# Side-chain swaps in a minibinder against a SpoVG family protein

The target is a SpoVG family protein from Rhizobiaceae, or possibly one domain of it.

Target sequence: MQITDFKTIDEPSGGHRAIAVFDLELTDECRLYGLRLLRMRDGRLLTFAPQSGYRRVASFATPLAERITRLALDQYEALTAYDRIRAA

Starting minibinder, 94 residues: GAEELREAAVKLLEKVAEELPEEEGVEKLAEMVREEEDPYEMLKLAKKAQIVINILLDRYINEYGMERLKDLLKEVRKAIRELSREIKEFEAAN

This is the structural model for those sequences.
């Protein structure tokens, strides 16, 4: 399971804050596009698939959702630290 | 251990700096790894560097450069696993 095309963002999203957008190679045979990492008001992090009309194009069982969110958070923290190193 | 990780990570970072000269932070990362003497801090830095390099390669590197860099990435991942295991074994023994 590997993240590609990872970018940080800063956008309001339904009372939460979207902090990254990325694609996910879920398996060698399955790739998902446009997943978002959200920071909720209470500080929790969640990952959501994009919407097509009124519903999400995919959903994840809790163990998988937590693994995806951890992987995305690792990317976010590494990239934001790198941006500070680059700016210094 | 830590010296093997330092060597692998610096080699990777220097090669990426050659392929992406506009990414000034990559050479700074290489210097930080060279200068880090604490094995625990070096492990943390190398893990972050690996993630950053994967992001940069995903964005910018053509197929030819990627093939060479995949080998260097594998060596860094191997060195990370070895140092992580050594730290856990030390902590368990003490």
């Amino acid at each position: 399971m590997q993240i590609t095309d990872f970018k940080t963002i800063d956008e309001p999203s339904g009372g939460h804050r979207a902090i990254a957008v990325f694609d996910l190679e879920l398996t060698d045979e399955c790739r998902l596009y446009g997943l978002r990492l959200l920071r909720m008001r209470d500080g929790r992090l969640l990952t959501f698939a994009p919407q097509s009309g009124y519903r999400r194009v995919a959903s994840f069982a809790t163990p998988l959702a937590e693994r995806i969110t951890r992987l995305a958070l690792d990317q976010y923290e590494a990239l934001t630290a790198y941006d500070r190193i680059r700016a210094a | 251990g830590a010296e093997e990780l330092r060597e692998a990570a610096v080699k990777l970072l220097e090669k990426v700096a050659e392929e992406l000269p506009e990414e000034e932070g990559v050479e700074k990362l290489a210097e930080m790894v060279r200068e880090e003497e604490d094995p625990y801090e070096m492990l943390k830095l190398a893990k972050k560097a690996q993630i950053v390099i994967n992001i940069l390669l995903d964005r910018y590197i053509n197929e030819y450069g990627m093939e060479r860099l995949k080998d260097l990435l594998k060596e860094v991942r191997k060195a990370i696993r070895e140092l992580s295991r050594e730290i856990k074994e030390f902590e368990a023994a003490n």

The site combines a target helix, spanning Asp74 to Arg86, with an N-terminal strand and loop. At the start, binder helix 2 lies against target Tyr82 and Ile85, while binder helix 3 follows the target helix and reaches Thr4, Asp5 and Phe6.

All structures and outcomes here are computed, and none is measured. Each candidate is made from, and compared with, the best design so far, called the incumbent. Swapped residues always belong to the binder.

## 1. Position 29

Arginine in place of Leu29 is predicted to be binding-neutral. The helix 2 leucine rests on target Tyr82, and arginine keeps that contact while reaching Ile85. Its long aliphatic stem plausibly stands in for leucine. The starting design remains the incumbent.

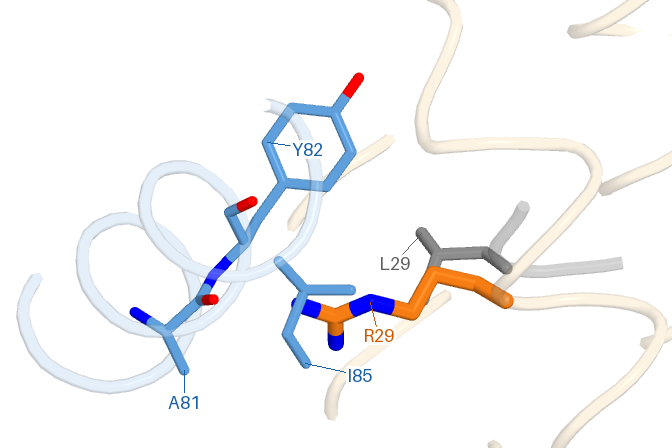
Arginine (orange, new) in place of Leu29 (gray, old), with target Ala81, Tyr82 and Ile85 (blue). Throughout, dashed lines are the polar contacts of just the one model drawn; the text counts only contacts that most of the models share.

## 2. Positions 55 and 59

Threonine in place of Ile55, with tryptophan in place of Arg59, leaves a far weaker predicted binder. In the incumbent, these helix 3 residues respectively pack against target Leu79 and hydrogen-bond to the Phe6 backbone. The candidate cannot be placed reliably on the target, so its contacts are unknown.

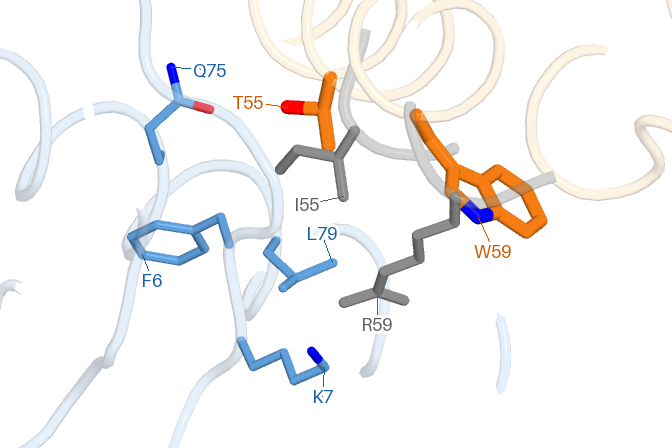
Threonine in place of Ile55 and tryptophan in place of Arg59, overlaid on the earlier pose, with target Phe6, Lys7, Gln75 and Leu79.

## 3. Position 48

The predicted effect of methionine in place of Lys48 is a large improvement in binding. The helix 3 lysine only grazes target Ala78, whereas methionine settles against Ala78, Ala81, Tyr82 and Ile85. Either the added packing or the removal of a positive charge from this largely nonpolar patch could be responsible. This candidate becomes the incumbent.

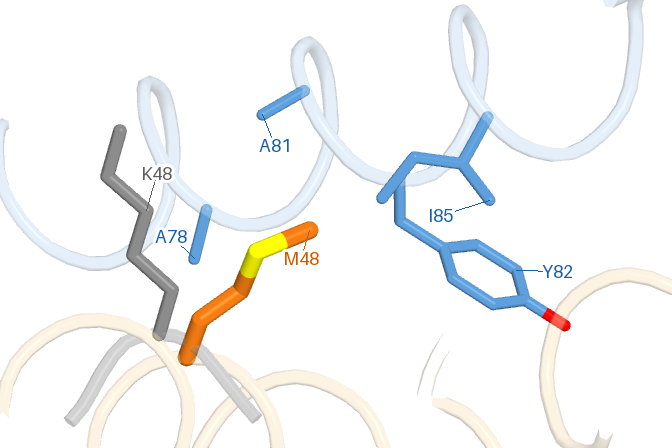
Methionine in place of Lys48, with target Ala78, Ala81, Tyr82 and Ile85.

## 4. Positions 55 and 56

Given methionine in place of Ile55 and phenylalanine in place of Leu56, the candidate is expected to fall short of the incumbent. Position 55 keeps target Phe6 and Leu79 and adds Gln75, while position 56 stays on Tyr82. Binder Glu23 and Asn62 lose their hydrogen bonds to the target, perhaps because the new shapes disturb the seating of helix 3.

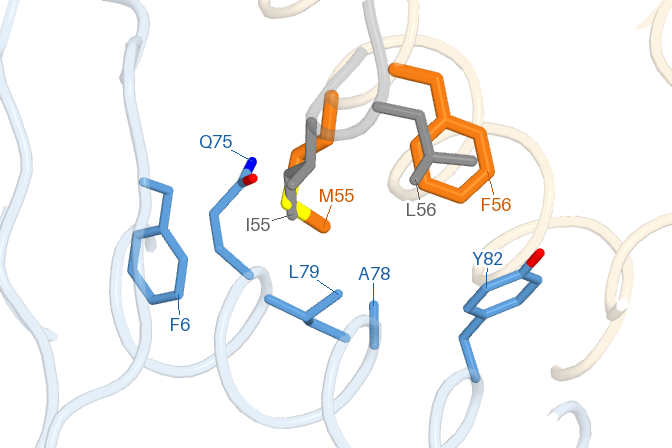
Methionine in place of Ile55 and phenylalanine in place of Leu56, with target Phe6, Gln75, Ala78, Leu79 and Tyr82.

## 5. Position 28

Tryptophan in place of Lys28 is modelled as a probable wash. Both helix 2 side chains lie against target Ile85, but tryptophan gives up a hydrogen bond to the Ala88 backbone. The pose shifts, exchanging contacts around target Tyr82 with no evident net benefit.

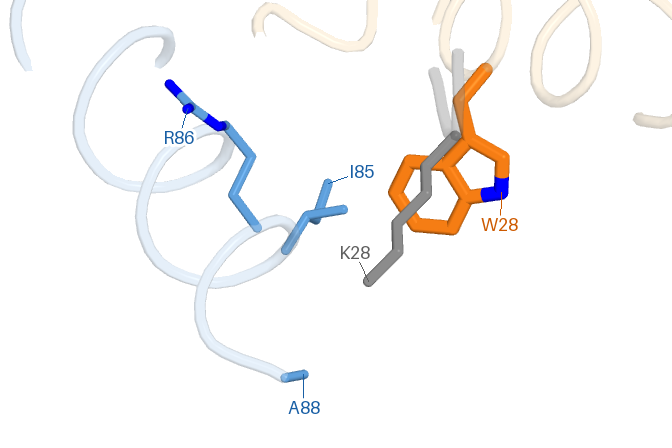
Tryptophan in place of Lys28, with target Ile85, Arg86 and Ala88.

## 6. Position 48

Glutamate in place of Met48 is computed to be binding-neutral. Glutamate retains target Ala78 but loses Ala81, Tyr82 and Ile85. Methionine's earlier gain may therefore owe more to removing lysine than to broad packing, although new contacts elsewhere could be compensating here. Met48 is retained.

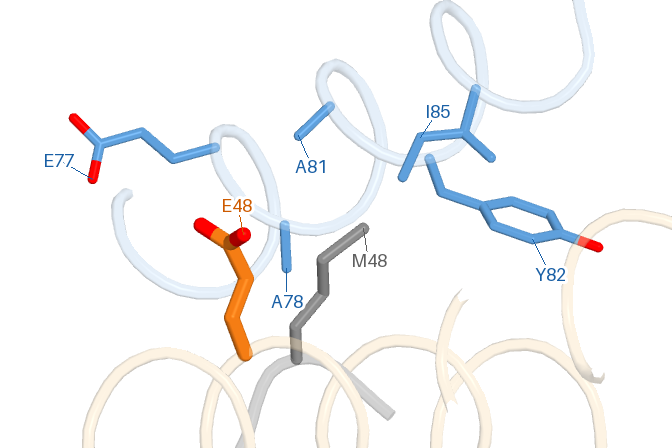
Glutamate in place of Met48, with target Glu77, Ala78, Ala81, Tyr82 and Ile85.

## 7. Position 62

Tyrosine in place of Asn62 leaves the design a weaker binder in the prediction. The helix 3 asparagine hydrogen-bonds to target Asp5, while tyrosine finds no lasting partner. A short amide probably suits the distance to that residue better than a bulky ring.

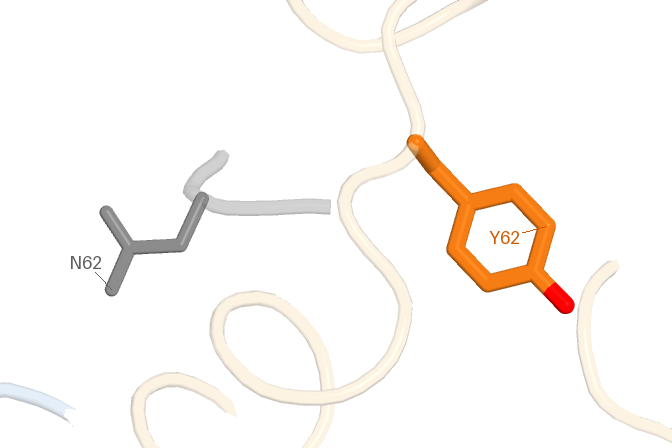
Tyrosine in place of Asn62, with the old binder overlaid on the new pose and no target residue near enough to draw.

## 8. Positions 25 and 48

The computed effect of tryptophan in place of Gly25 and phenylalanine in place of Met48 is a large reduction in binding. Gly25, in helix 2, skims target Tyr82, Ile85 and Arg86, and Met48 covers an overlapping patch. Two rings may overcrowd this area, but no dependable pose emerges to show it.

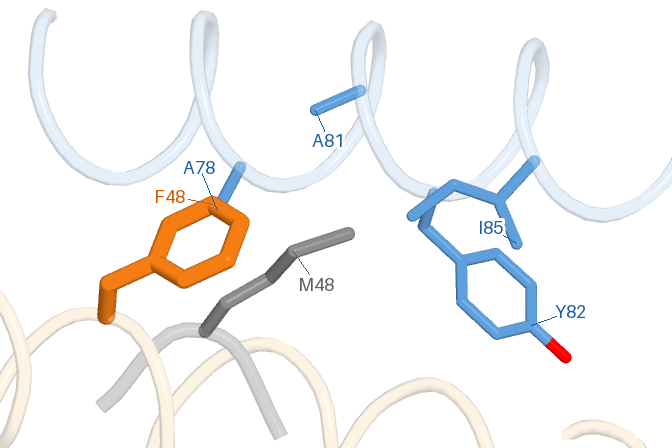
Phenylalanine in place of Met48, with target Ala78, Ala81, Tyr82 and Ile85.

## 9. Position 25

Given valine in place of Gly25, the candidate is expected to roughly equal the incumbent. Valine packs against target Tyr82 and Arg86, which glycine hardly reaches, but binder Glu23 and Val26 lose their hold on Tyr82. The changes appear to cancel, and glycine stays.

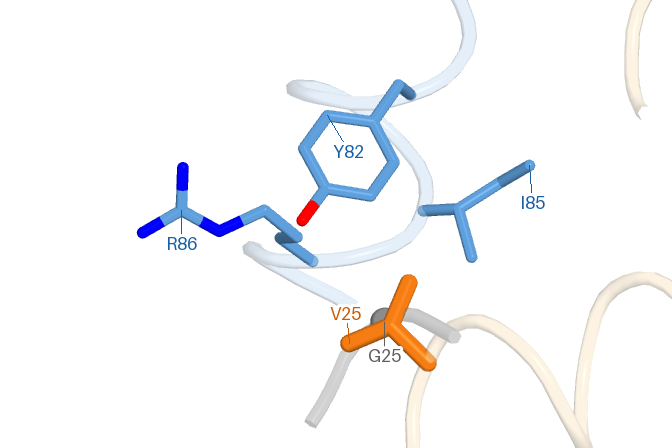
Valine in place of Gly25, with target Tyr82, Ile85 and Arg86.

## 10. Positions 23 and 58

Valine in place of Glu23, with lysine in place of Asp58, is modelled as a probable impairment. Valine cannot make the loop glutamate's hydrogen bond to target Tyr82. Lysine, in helix 3, removes a like-charge pairing with target Asp5 and rests on Thr4 and Asp5, but forfeits the bond to the Asp5 backbone. The lost bonds may outweigh the relief of repulsion.

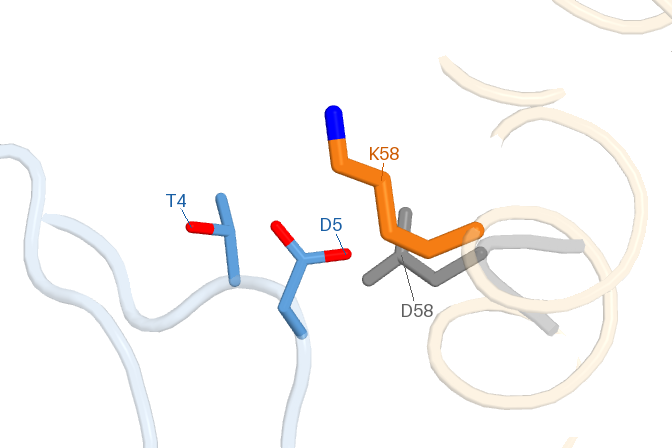
Lysine in place of Asp58, with target Thr4 and Asp5.

## 11. Positions 10 and 64

Isoleucine in place of Val10, with arginine in place of Tyr64, is a predicted gain for binding. Neither position, in helices 1 and 3 respectively, has a stable target contact before or after, so the effect seems indirect and its cause is unclear. Among other shifts, binder Lys47 gains a salt bridge with target Asp74, and binder Ile55 trades target Phe6 for Gln75. Both swaps join Met48 in the new incumbent.

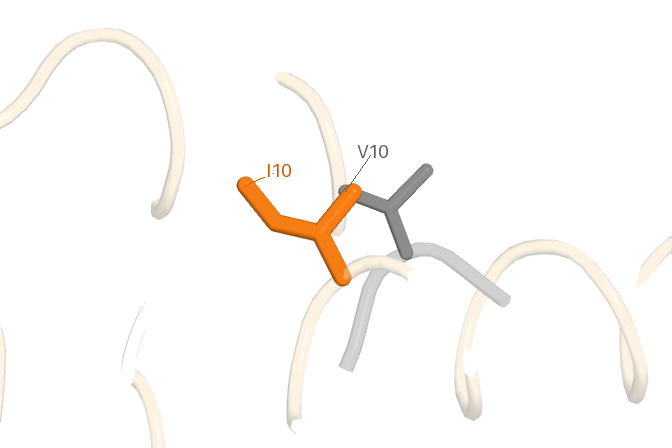
Isoleucine in place of Val10, with no target residue near enough to draw.

## 12. Positions 23 and 47

Aspartate in place of Glu23, with arginine in place of Lys47, leaves a weaker predicted binder. Aspartate still hydrogen-bonds to target Tyr82, but the helix 3 arginine loses the salt bridge to target Asp74. Binder Arg59 also releases the target Phe6 backbone. Both charges are conserved, which suggests that reach and geometry matter.

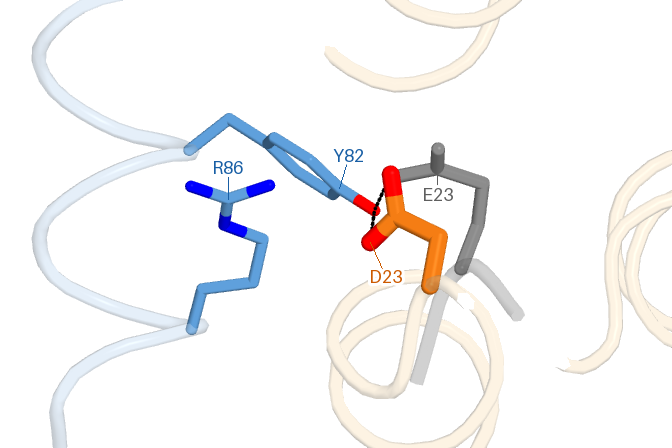
Aspartate in place of Glu23, with target Tyr82 and Arg86.

## 13. Positions 55 and 63

Judged against the incumbent, the predicted effect of leucine in place of Ile55 and aspartate in place of Glu63 is a large reduction in binding. Leucine keeps target Leu79 but exchanges Gln75 for Phe6. Further along helix 3, aspartate loses glutamate's salt bridge with target Lys7, plausibly because it is shorter. Binder Lys47, Leu56 and Arg59 also lose contacts, and either swap could be responsible.

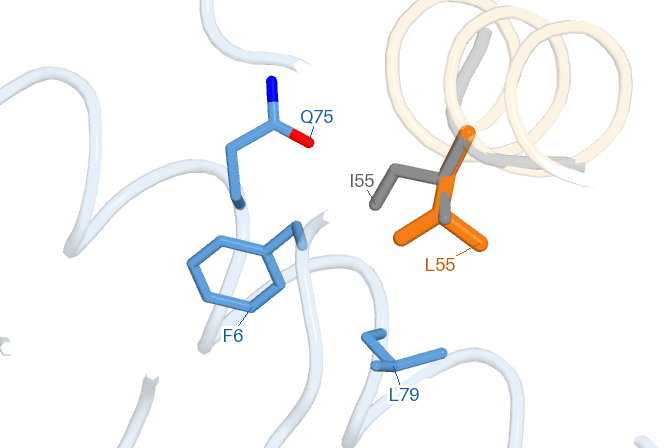
Leucine in place of Ile55, with target Phe6, Gln75 and Leu79.

## 14. Position 25

Given tyrosine in place of Gly25, the candidate is expected to fall far short of the incumbent. The ring presses against target Tyr82, Ile85 and Arg86, which glycine only brushes, yet binder Lys47, Ile55 and Leu56 each lose a contact. Since valine is tolerated in an earlier incumbent, the likely problem is excess bulk that unseats helix 3.

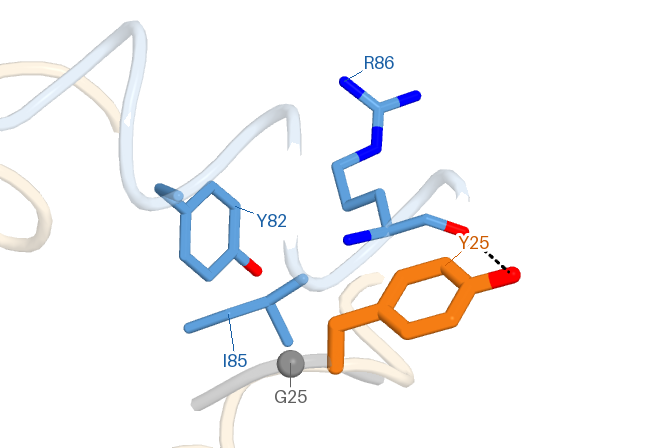
Tyrosine in place of Gly25, with target Tyr82, Ile85 and Arg86.

## 15. Positions 55 and 68

Aspartate in place of Ile55, with glutamate in place of Arg68, is computed to be a probable impairment. Aspartate keeps target Leu79 but loses Gln75, and a carboxylate is generally a poor partner for leucine. Position 68, in helix 4, has no persistent target contact in either form, though it could contribute indirectly.

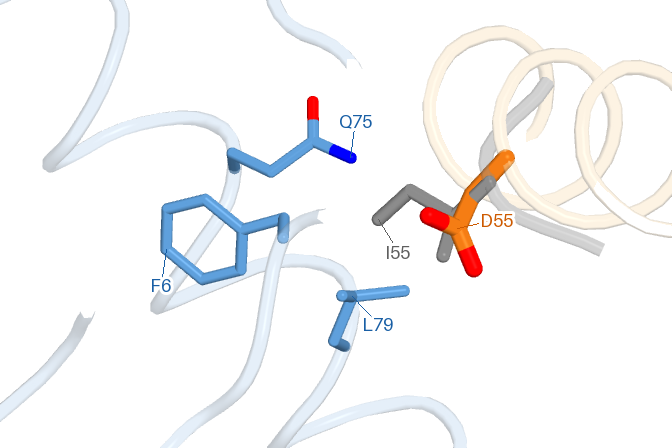
Aspartate in place of Ile55, with target Phe6, Gln75 and Leu79.

## 16. Position 23

Lysine in place of Glu23 is a predicted loss for binding. The loop's side-chain hydrogen bond to target Tyr82 disappears, and lysine settles on nothing else. Binder Lys47 also loses its bridge to target Asp74. Unlike a carboxylate, lysine cannot accept a bond from the tyrosine hydroxyl, and nearby target Arg86 may repel it.

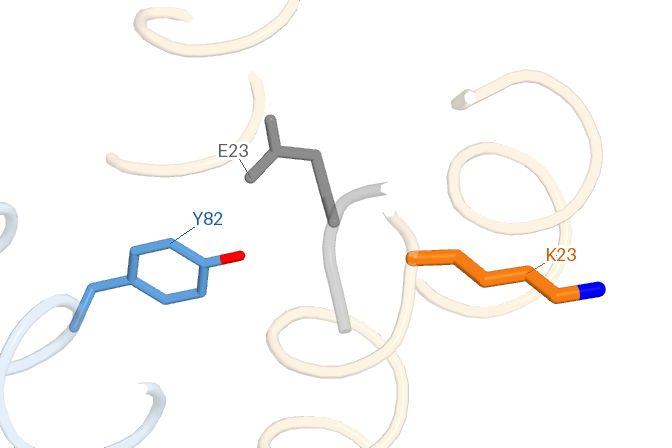
Lysine in place of Glu23, with target Tyr82.

## 17. Positions 63 and 77

Glycine in place of Glu63, with glutamate in place of Arg77, leaves a much weaker binder in the model. Position 63 loses its salt bridge with target Lys7, and position 77, in helix 4, no longer rests on target Gln2. Glycine may also loosen helix 3, where several other contacts lapse, but the two swaps cannot be separated.

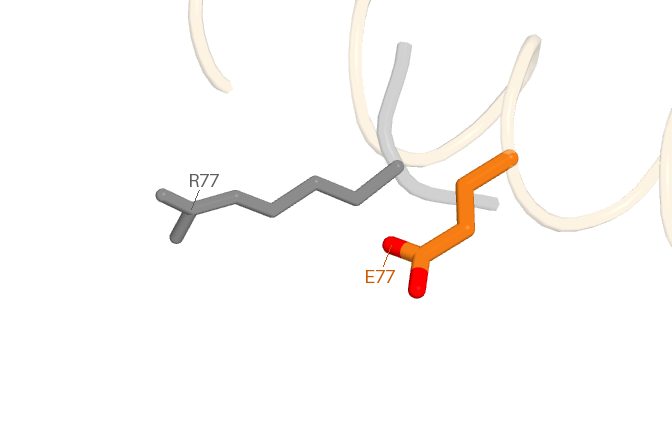
Glutamate in place of Arg77, with the old binder overlaid on the new pose and no target residue near enough to draw.

## 18. Positions 51 and 52

The predicted effect of leucine in place of Ile51 and isoleucine in place of Val52 is a large reduction in binding. Position 51 keeps target Asp74 and Ala78 but loses Gln75. Position 52 adds target Leu79 to Ala78 and Tyr82, while binder Ile55 loses Leu79. Both swaps are nonpolar, so this stretch of helix 3 appears sensitive to shape.

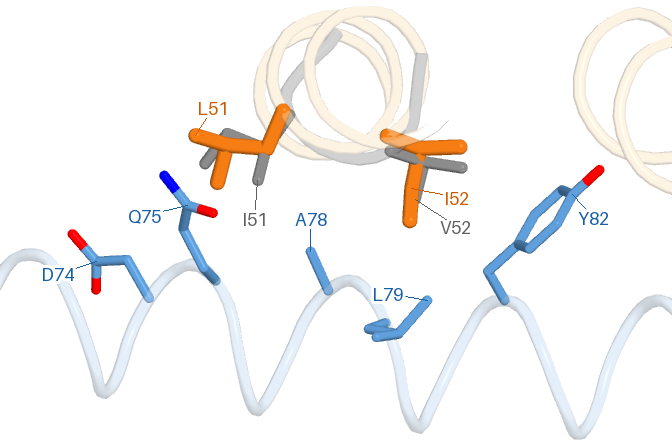
Leucine in place of Ile51 and isoleucine in place of Val52, with target Asp74, Gln75, Ala78, Leu79 and Tyr82.

## 19. Positions 58 and 77

Given threonine in place of Asp58 and tyrosine in place of Arg77, the candidate is expected to bind less well than the incumbent. Aspartate packs against target Thr4 and hydrogen-bonds to the Asp5 backbone, whereas threonine scarcely reaches either. Tyrosine preserves the contact with target Gln2. The contacts point toward position 58, although its effect is not isolated.

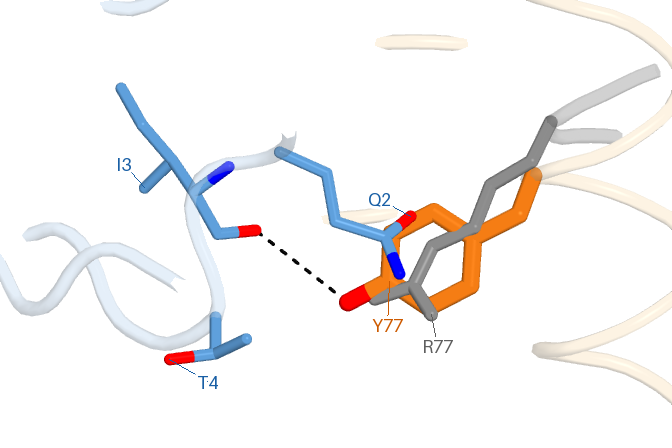
Tyrosine in place of Arg77, with target Gln2, Ile3 and Thr4.

## The resulting design and the target's preferences

The best design is candidate 11, which carries Ile10, Met48 and Arg64. It is predicted to bind far better than the starting design, and its interface is modelled with confidence.

Final sequence: GAEELREAAIKLLEKVAEELPEEEGVEKLAEMVREEEDPYEMLKLAKMAQIVINILLDRYINERGMERLKDLLKEVRKAIRELSREIKEFEAAN

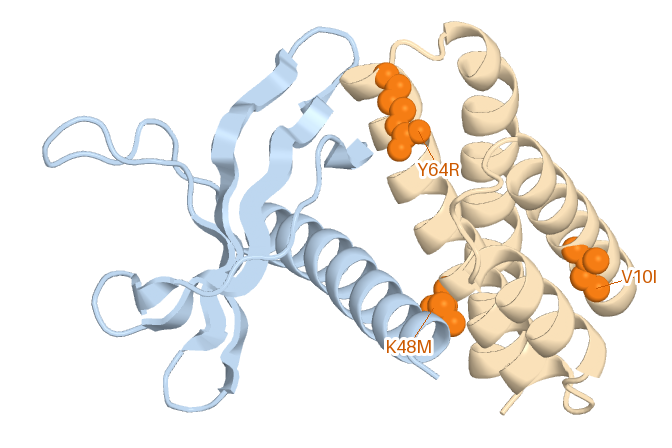
The whole final complex, with the target pale blue, the binder pale orange and side chains that differ from the start as orange spheres.

The predictions favor a closely fitted nonpolar face against the target helix. Binder Ile51, Val52, Ile55 and Leu56 cover target Gln75, Ala78, Leu79 and Tyr82, while binder Val26, Lys28, Leu29 and Met32 gather around target Tyr82 and Ile85. At binder position 48, methionine is strongly favored over lysine, and glutamate does about as well as methionine.

Around this face, the predictions favor polar side chains of suitable reach. These are an acid at binder position 23 for target Tyr82, binder Lys47 and Glu63 for salt bridges with target Asp74 and Lys7, and binder Asp58 and Arg59 for the target backbone at Asp5 and Phe6. Away from the interface, binder Ile10 and Arg64 are favored as a pair.

The predictions disfavor large rings at binder position 25, tyrosine at 62 and lysine at 23 or 48. They also argue against reshaping positions 51, 52 and 55, although that evidence comes entirely from paired swaps. Added bulk is best avoided wherever it costs helix 3 its existing fit.